# Nanobody variants against an Enterococcus faecalis HEPN AbiU2-like domain-containing protein

Target sequence: MNNVEKQKALRIKKNLDFLWECTREMNAYFQIIQNIIKNKSLNTDLIAISPTFYQYTYNALILATFSEVSRIYDRKSNTNFFKFLENCKENRELLLKMNEENLKEVGGSFDFGITVSSEYIDENLDCIDQRLWEFEITFKHLKTQRDRIYAHNESKSFDTIKTIIEKNSNILSDMRALITFTTETLEWLYNVIAQKHCSRLPINIDDLDNTLIVLKSVFTSR

Starting nanobody (VHH): QLQLVETGGGLVKPGGSLRLSCVVSGFLFIIFVMAWVRQAPGKELEWVSSIDPIAGTTYYEDSVKGRFTISTDNAKNTLYLQMSSLKPEDTAVYYCARAYTRGSPYDYWGQGTQVTVSS

Predicted structure:
Amino acid sequence: MNNVEKQKALRIKKNLDFLWECTREMNAYFQIIQNIIKNKSLNTDLIAISPTFYQYTYNALILATFSEVSRIYDRKSNTNFFKFLENCKENRELLLKMNEENLKEVGGSFDFGITVSSEYIDENLDCIDQRLWEFEITFKHLKTQRDRIYAHNESKSFDTIKTIIEKNSNILSDMRALITFTTETLEWLYNVIAQKHCSRLPINIDDLDNTLIVLKSVFTSR
Amino acid sequence: QLQLVETGGGLVKPGGSLRLSCVVSGFLFIIFVMAWVRQAPGKELEWVSSIDPIAGTTYYEDSVKGRFTISTDNAKNTLYLQMSSLKPEDTAVYYCARAYTRGSPYDYWGQGTQVTVSS
């Protein structure tokens, strides 16, 4: 690659890293949301000891997830998925060169990349672009649902958390779709151009389960 | 190279079961909508079932609901159609097809696999 191509490649990798950090954060927040919902079903009595804590924690995690989704999906953001994908599409030949350079560097080890053709890159980017338009609609729908949560947040009890979850099943499914699409797309790009091992979640993300196990043992010893 | 390869067709008695497989290559499987479409002898193509792996949603034509199950193994880039309670009217060539979205035309098709339901 010449010096101009090398600078473009570094910019693409830097923007990929930025979007990935947002993606890791929203994966972490969403996993904790799912863990709270799971334990509402499995450990109802234990959750009900601290209903205000779980209400505020759930609401805060919804907002935090939305904040990270907005950094990726709002066209007004400086680095968003639309601008990033457009840049990747404008530089399709460079992506192939980046793949070839990364494979040379690691001796073709699959742990850090895959061998690809220009047709493989083109087919996937074209689909990702069309799906991204679809998920922009999902993002706008999600924004509308978020405002409904604010309008109906009058109680600080666990019954309010249950009611919010039941009334806003679309918000969770919309978040899951956006998170899944973003995560899979960015991991694919790392496999093609960056040969970087990606971790979606912190190792101990589900450690609320450990706390509830201990709490349950105290209750059952009574 | 983009390929969609169906297997698992055959002859089966009414009430029997078959599982069709479609192994794909040449694209990032999970981001596409995948479908099964069939053509009975002398009839037009009929959509059977679709799956959107991202949204986790499945769709079925009314005549197959409760009898057929569409699924994926994303690690193997494989689409499945589990067919049970098979009827003679299910006799057709079954095709695996790809679309960008559920509303988009299918832009790539497999070669098809024959399913025959007969005594």

The site is a helical surface spanning target residues Tyr120 to Thr138 and Asp174 to Trp188. Numbering is sequential along each chain and follows no antibody scheme. All structures, and all gains, losses and neutral effects described here, are computed rather than measured.

In the starting binder, CDR1 residues Leu28, Ile30 and Phe32 rest against target Trp188, Glu184 and Cys127, respectively, while Ile31 and CDR2 residue Ile54 meet largely nonpolar patches. Binder Asp52 and Arg98 form salt bridges with target Arg131 and Glu123. Each variant is made from, and compared with, the incumbent, the best design up to that point.

## L28K, I31Q and I54M

According to the model, L28K, I31Q and I54M together likely diminish binding. Binder Leu28 touches target Trp188 and shares a backbone hydrogen bond with Asn124, whereas Lys28 has no stable partner. The nanobody adopts a different pose: Gln31 leaves target Cys127, Ile128, Arg131 and Phe181 for backbone hydrogen bonds with Arg176 and Thr180, and Met54 meets target Phe30, Gln34, Leu172 and Arg176. No single substitution can be blamed, and the start remains the incumbent.

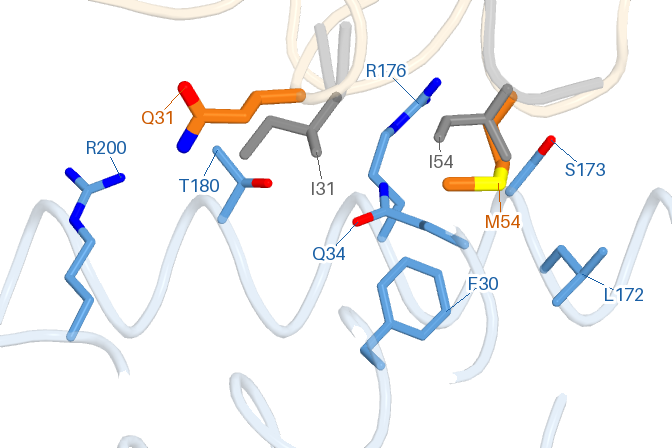
I54M and I31Q (old side chains gray, new orange) near target Phe30, Gln34, Leu172, Arg176 and Thr180 (blue), with the old binder superposed on the new pose. Here and below, any dashes link polar atoms that lie close in one sampled model; the text goes by what most predictions agree on, which may be fewer bonds.

## I54F

Predicted affinity is sharply down for I54F. Binder Ile54 nestles among target Phe135, Ala177, Thr180 and Phe181, but the variant cannot be placed reliably. The aromatic ring may be too bulky for this space.

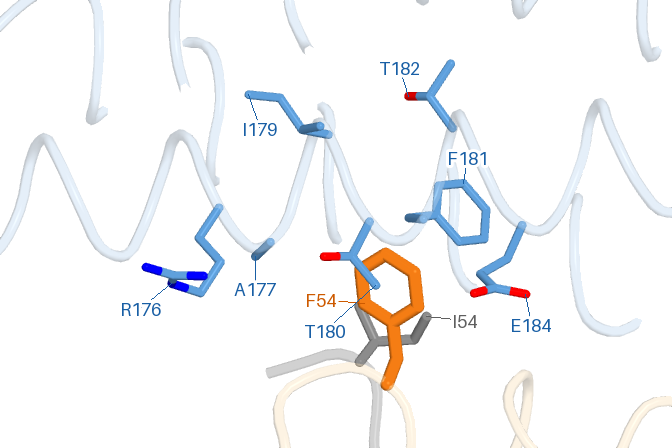
I54F near target Ala177, Thr180 and Phe181, with the variant superposed on the earlier pose.

## F32Y

The predicted effect of F32Y on binding is positive. The CDR1 ring stays against target Cys127, and Tyr32 adds hydrogen bonds to Asn124 and the backbone of Glu123. In CDR3, binder Tyr108 gains a hydrogen bond to target Glu123, while Asp107 no longer sits near that like charge. The hydroxyl probably supplies polar anchoring at no cost in packing. This variant becomes the incumbent.

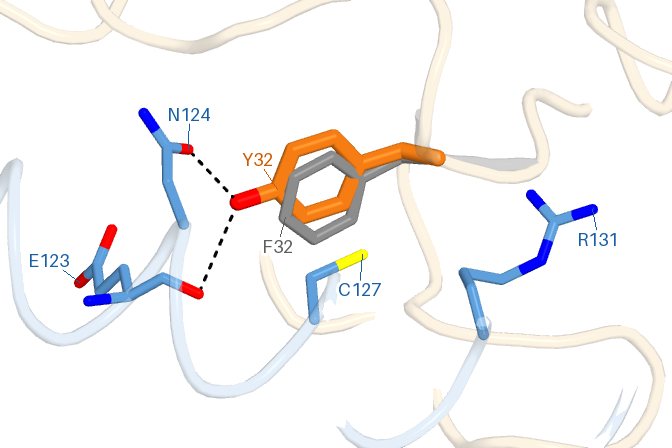
F32Y beside target Glu123, Asn124 and Cys127.

## Y32I

The model indicates that Y32I likely weakens binding. Isoleucine still touches target Cys127 but cannot reproduce the side-chain hydrogen bonds of tyrosine, a plausible cause of the decline. Elsewhere, binder Leu2 gains contact with target Glu123, and binder Tyr100 loses contact with Asp126. Tyr32 is retained.

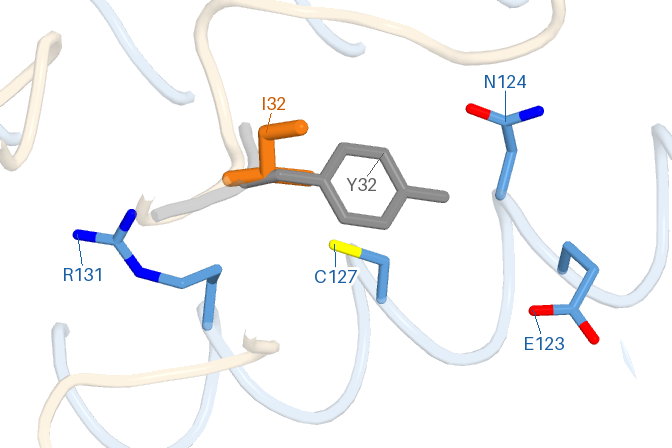
Y32I beside target Glu123, Asn124 and Cys127.

## I31T

For I31T, computed affinity drops steeply. Binder Ile31 lies against target Cys127, Ile128 and Phe181 and has a backbone hydrogen bond with Arg131; with threonine, no dependable pose emerges. Threonine is also branched, but is presumably too small and polar for this patch.

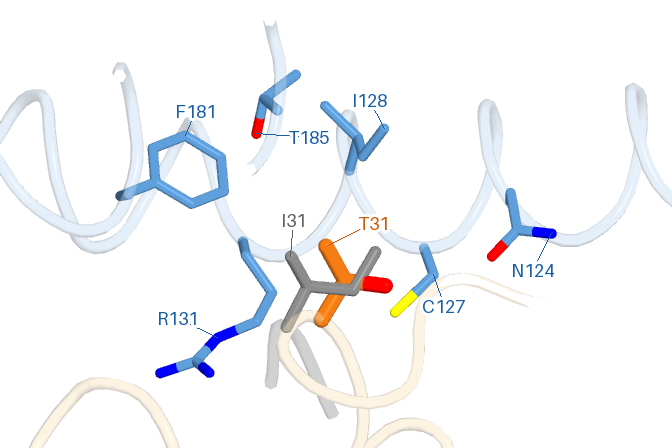
I31T among target Cys127, Ile128, Arg131 and Phe181.

## D52E

The modelled effect of D52E on binding is strongly negative. Asp52 in CDR2 pairs with target Arg131, whereas the placement of the glutamate variant is uncertain. Because the charge is unchanged, the result suggests that the position has little room for an extra methylene group.

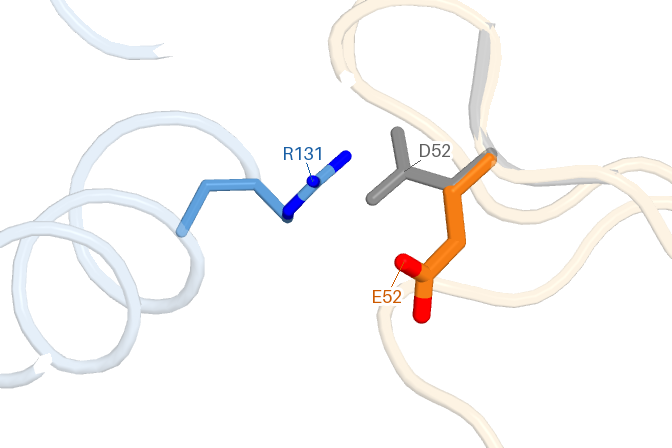
D52E and target Arg131, with the variant overlaid on the earlier pose.

## I54L

By the model's account, I54L likely reduces binding greatly. Binder Leu54 keeps target Phe135, Thr180 and Phe181 as neighbours and loses only Ala177. That small difference hardly explains so large a decline, although the branching of isoleucine may fit the surface better.

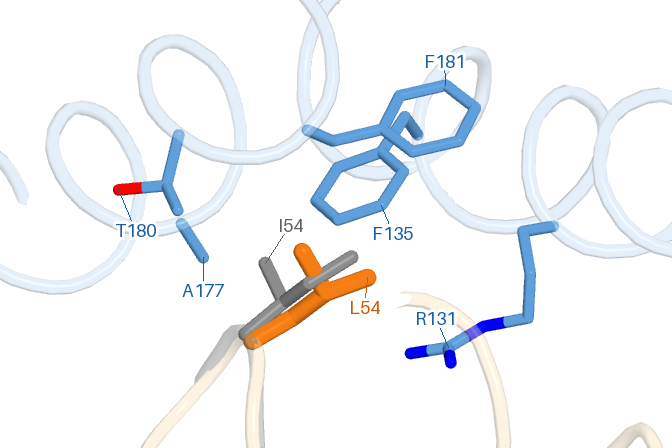
I54L among target Phe135, Ala177, Thr180 and Phe181.

## Y100R

Predicted affinity is essentially flat for Y100R. Tyr100 in CDR3 lies along target Asp126, Cys127 and Gln130; arginine keeps the latter two and forms a salt bridge with Glu123. However, Glu123 loses its hydrogen bond from binder Tyr108 and again lies near binder Asp107. These changes may cancel, and the incumbent keeps Tyr100.

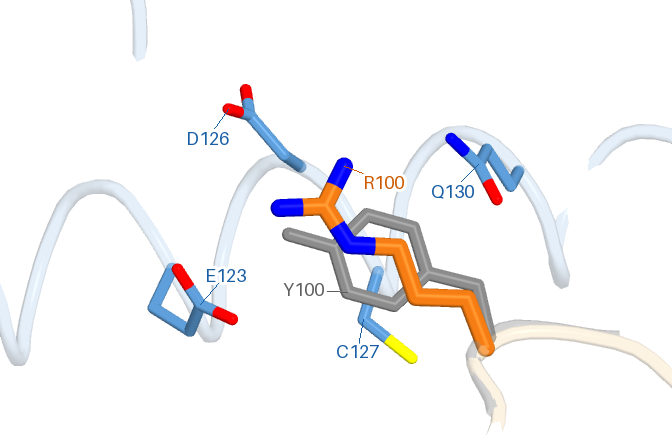
Y100R alongside target Glu123, Asp126, Cys127 and Gln130.

## T57R, Y100K and D107N

The combined effect of T57R, Y100K and D107N on predicted binding is negative. Binder positions 57 (CDR2) and 107 (CDR3) make no persistent target contact before or after. Lys100 retains target Cys127 and Gln130 but not Asp126, and binder Ile54 loses Thr180. Reduced packing may contribute, though the three substitutions cannot be separated. None is kept.

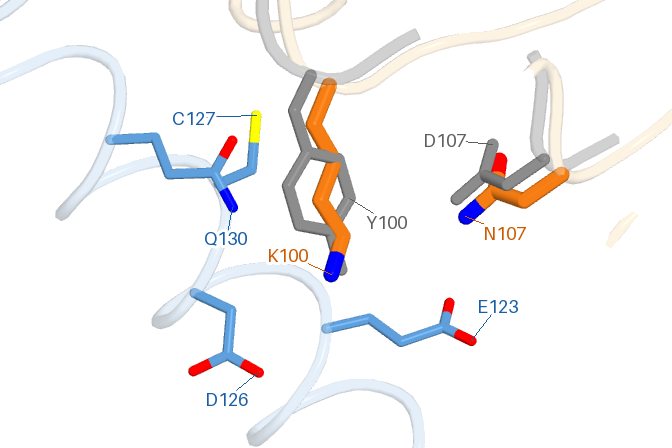
Y100K and D107N with target Glu123, Asp126, Cys127 and Gln130.

## I31E

According to the model, I31E likely impairs binding severely. The packing of binder Ile31 against target Cys127, Ile128 and Phe181 gives way to a complex with no reliable arrangement. Burying a carboxylate is costly, and, as with threonine, the result points to a need for a hydrophobic side chain.

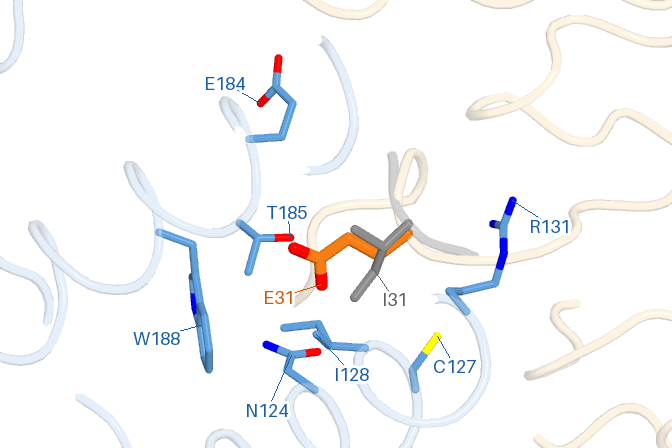
I31E near target Cys127, Ile128, Arg131 and Glu184, with the variant superposed on the earlier pose.

## A55R

Computed affinity is up for A55R. Ala55 in CDR2 has no lasting target contact, whereas arginine forms a salt bridge with target Glu134, hydrogen-bonds to Thr138 and touches Ala177. The reach of the longer side chain appears to outweigh its proximity to the positively charged target Arg131. The incumbent now carries F32Y and A55R.

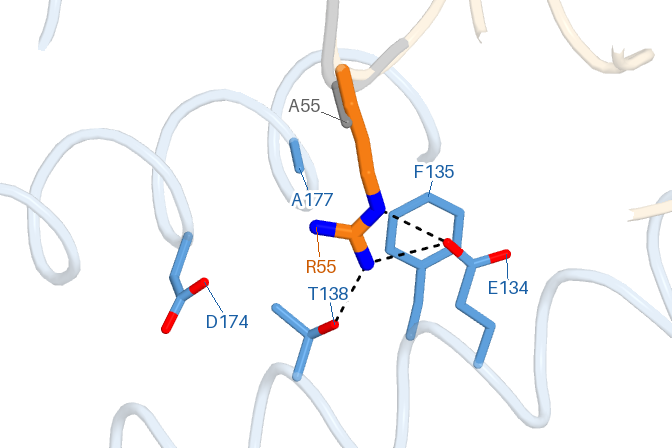
A55R with target Glu134, Phe135, Thr138 and Ala177.

## I31Q, Y100L and Y108W

The predicted effect of I31Q, Y100L and Y108W on binding is strongly negative. In the incumbent, Ile31 and Tyr100 both pack around target Cys127, and Tyr108 only grazes Glu123; the variant has no well-defined pose. Loss of Ile31 would fit the earlier results, but the CDR3 substitutions may also contribute. The incumbent stands.

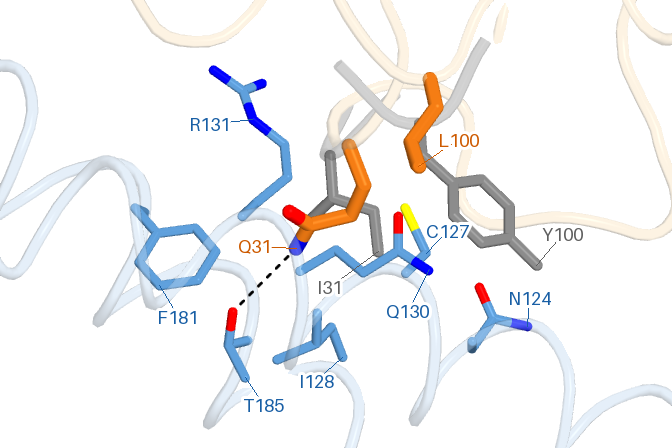
I31Q and Y100L with target Cys127, Ile128, Gln130 and Phe181.

## F27S, G56E and G103N

The model suggests that F27S, G56E and G103N together likely enhance binding. In CDR1, Phe27 brushes target Tyr120 and Asn124, and Ser27 only Tyr120. Glu56 in CDR2 gains a marginal contact with target Arg176, while CDR3 position 103 has no stable partner in either form. Binder Leu28 loses its backbone hydrogen bond with target Asn124, and Ile31 and Arg55 lose packing with target Phe181 and Ala177, respectively. These contacts do not explain the gain, and all three substitutions enter the incumbent as a group.

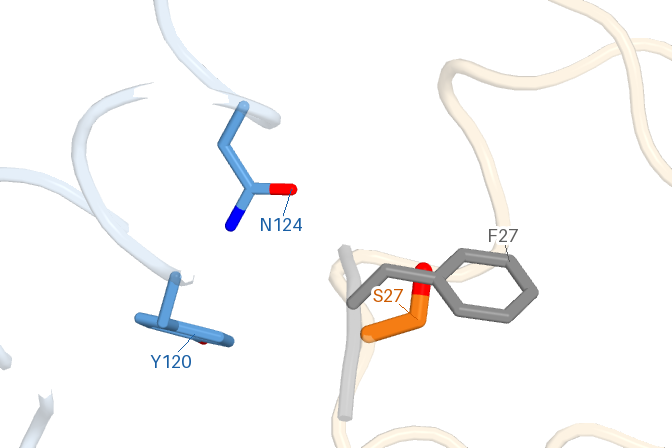
F27S near target Tyr120 and Asn124.

## Y32L

With Y32L, predicted affinity is down. Leucine lacks the hydrogen bonds to target Glu123 and Asn124 and only skims Cys127 and Arg131. Binder Leu28 and Ile31 recover their contacts with target Asn124 and Phe181, apparently without compensating. In CDR3, Tyr100 loses target Asp126, Tyr108 loses its hydrogen bond to Glu123, and Asp107 approaches that like charge. The substitution is not kept.

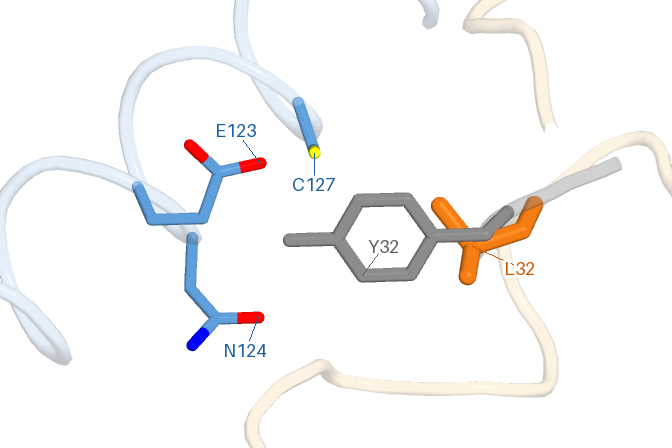
Y32L beside target Glu123, Asn124 and Cys127.

## Y32F

The computed effect of Y32F on binding is negative. Restoring the starting residue preserves packing against target Cys127 but removes the hydrogen bonds to Glu123 and Asn124. This mirrors F32Y and supports the hydroxyl as the source of tyrosine's advantage. The incumbent is unchanged.

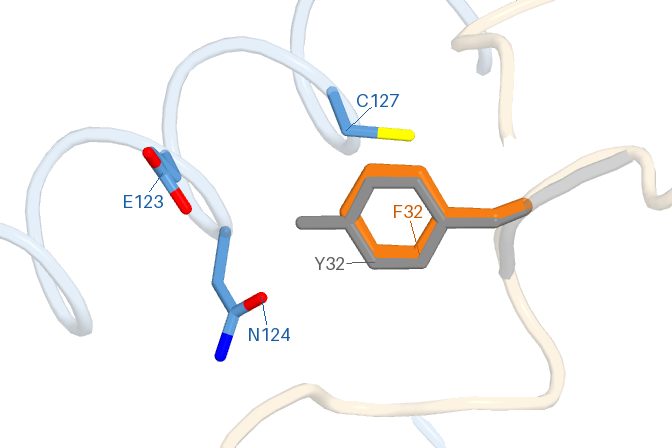
Y32F beside target Glu123, Asn124 and Cys127.

## Final design: F27S, F32Y, A55R, G56E and G103N

The best design of the series is: QLQLVETGGGLVKPGGSLRLSCVVSGSLFIIYVMAWVRQAPGKELEWVSSIDPIRETTYYEDSVKGRFTISTDNAKNTLYLQMSSLKPEDTAVYYCARAYTRNSPYDYWGQGTQVTVSS

It is predicted to bind far better than the start, and its interface is modelled with confidence. In this complex, binder Arg55 hydrogen-bonds to target Thr138 and lies against Phe135, without the earlier salt bridge to Glu134.

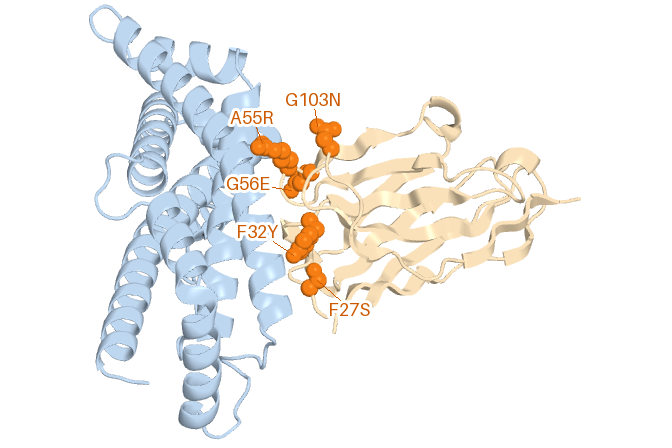
The final complex, with the target pale blue, the binder pale orange and side chains that differ from the start as orange spheres.

## What the target wants from a binder

The predictions favor two isoleucine anchors: binder Ile31 against target Cys127 and Ile128, and binder Ile54 among Phe135, Ala177, Thr180 and Phe181. Around these, they favor tyrosine at binder position 32 for packing and hydrogen bonding, the short acid Asp52 opposite target Arg131, and a long polar arginine at 55 reaching target Thr138. Binder Leu28, Ile30, Arg98 and Tyr108 also line the interface but are not tested individually. Position 100 accepts tyrosine or arginine, and Ser27, Glu56 and Asn103 are supported only as a set.

The predictions disfavor polar or charged residues at binder position 31, loss of the hydroxyl-bearing ring at 32, and phenylalanine at 54. Even the conservative D52E and I54L are best avoided, suggesting that this surface selects for side-chain length and shape as well as charge and hydrophobicity.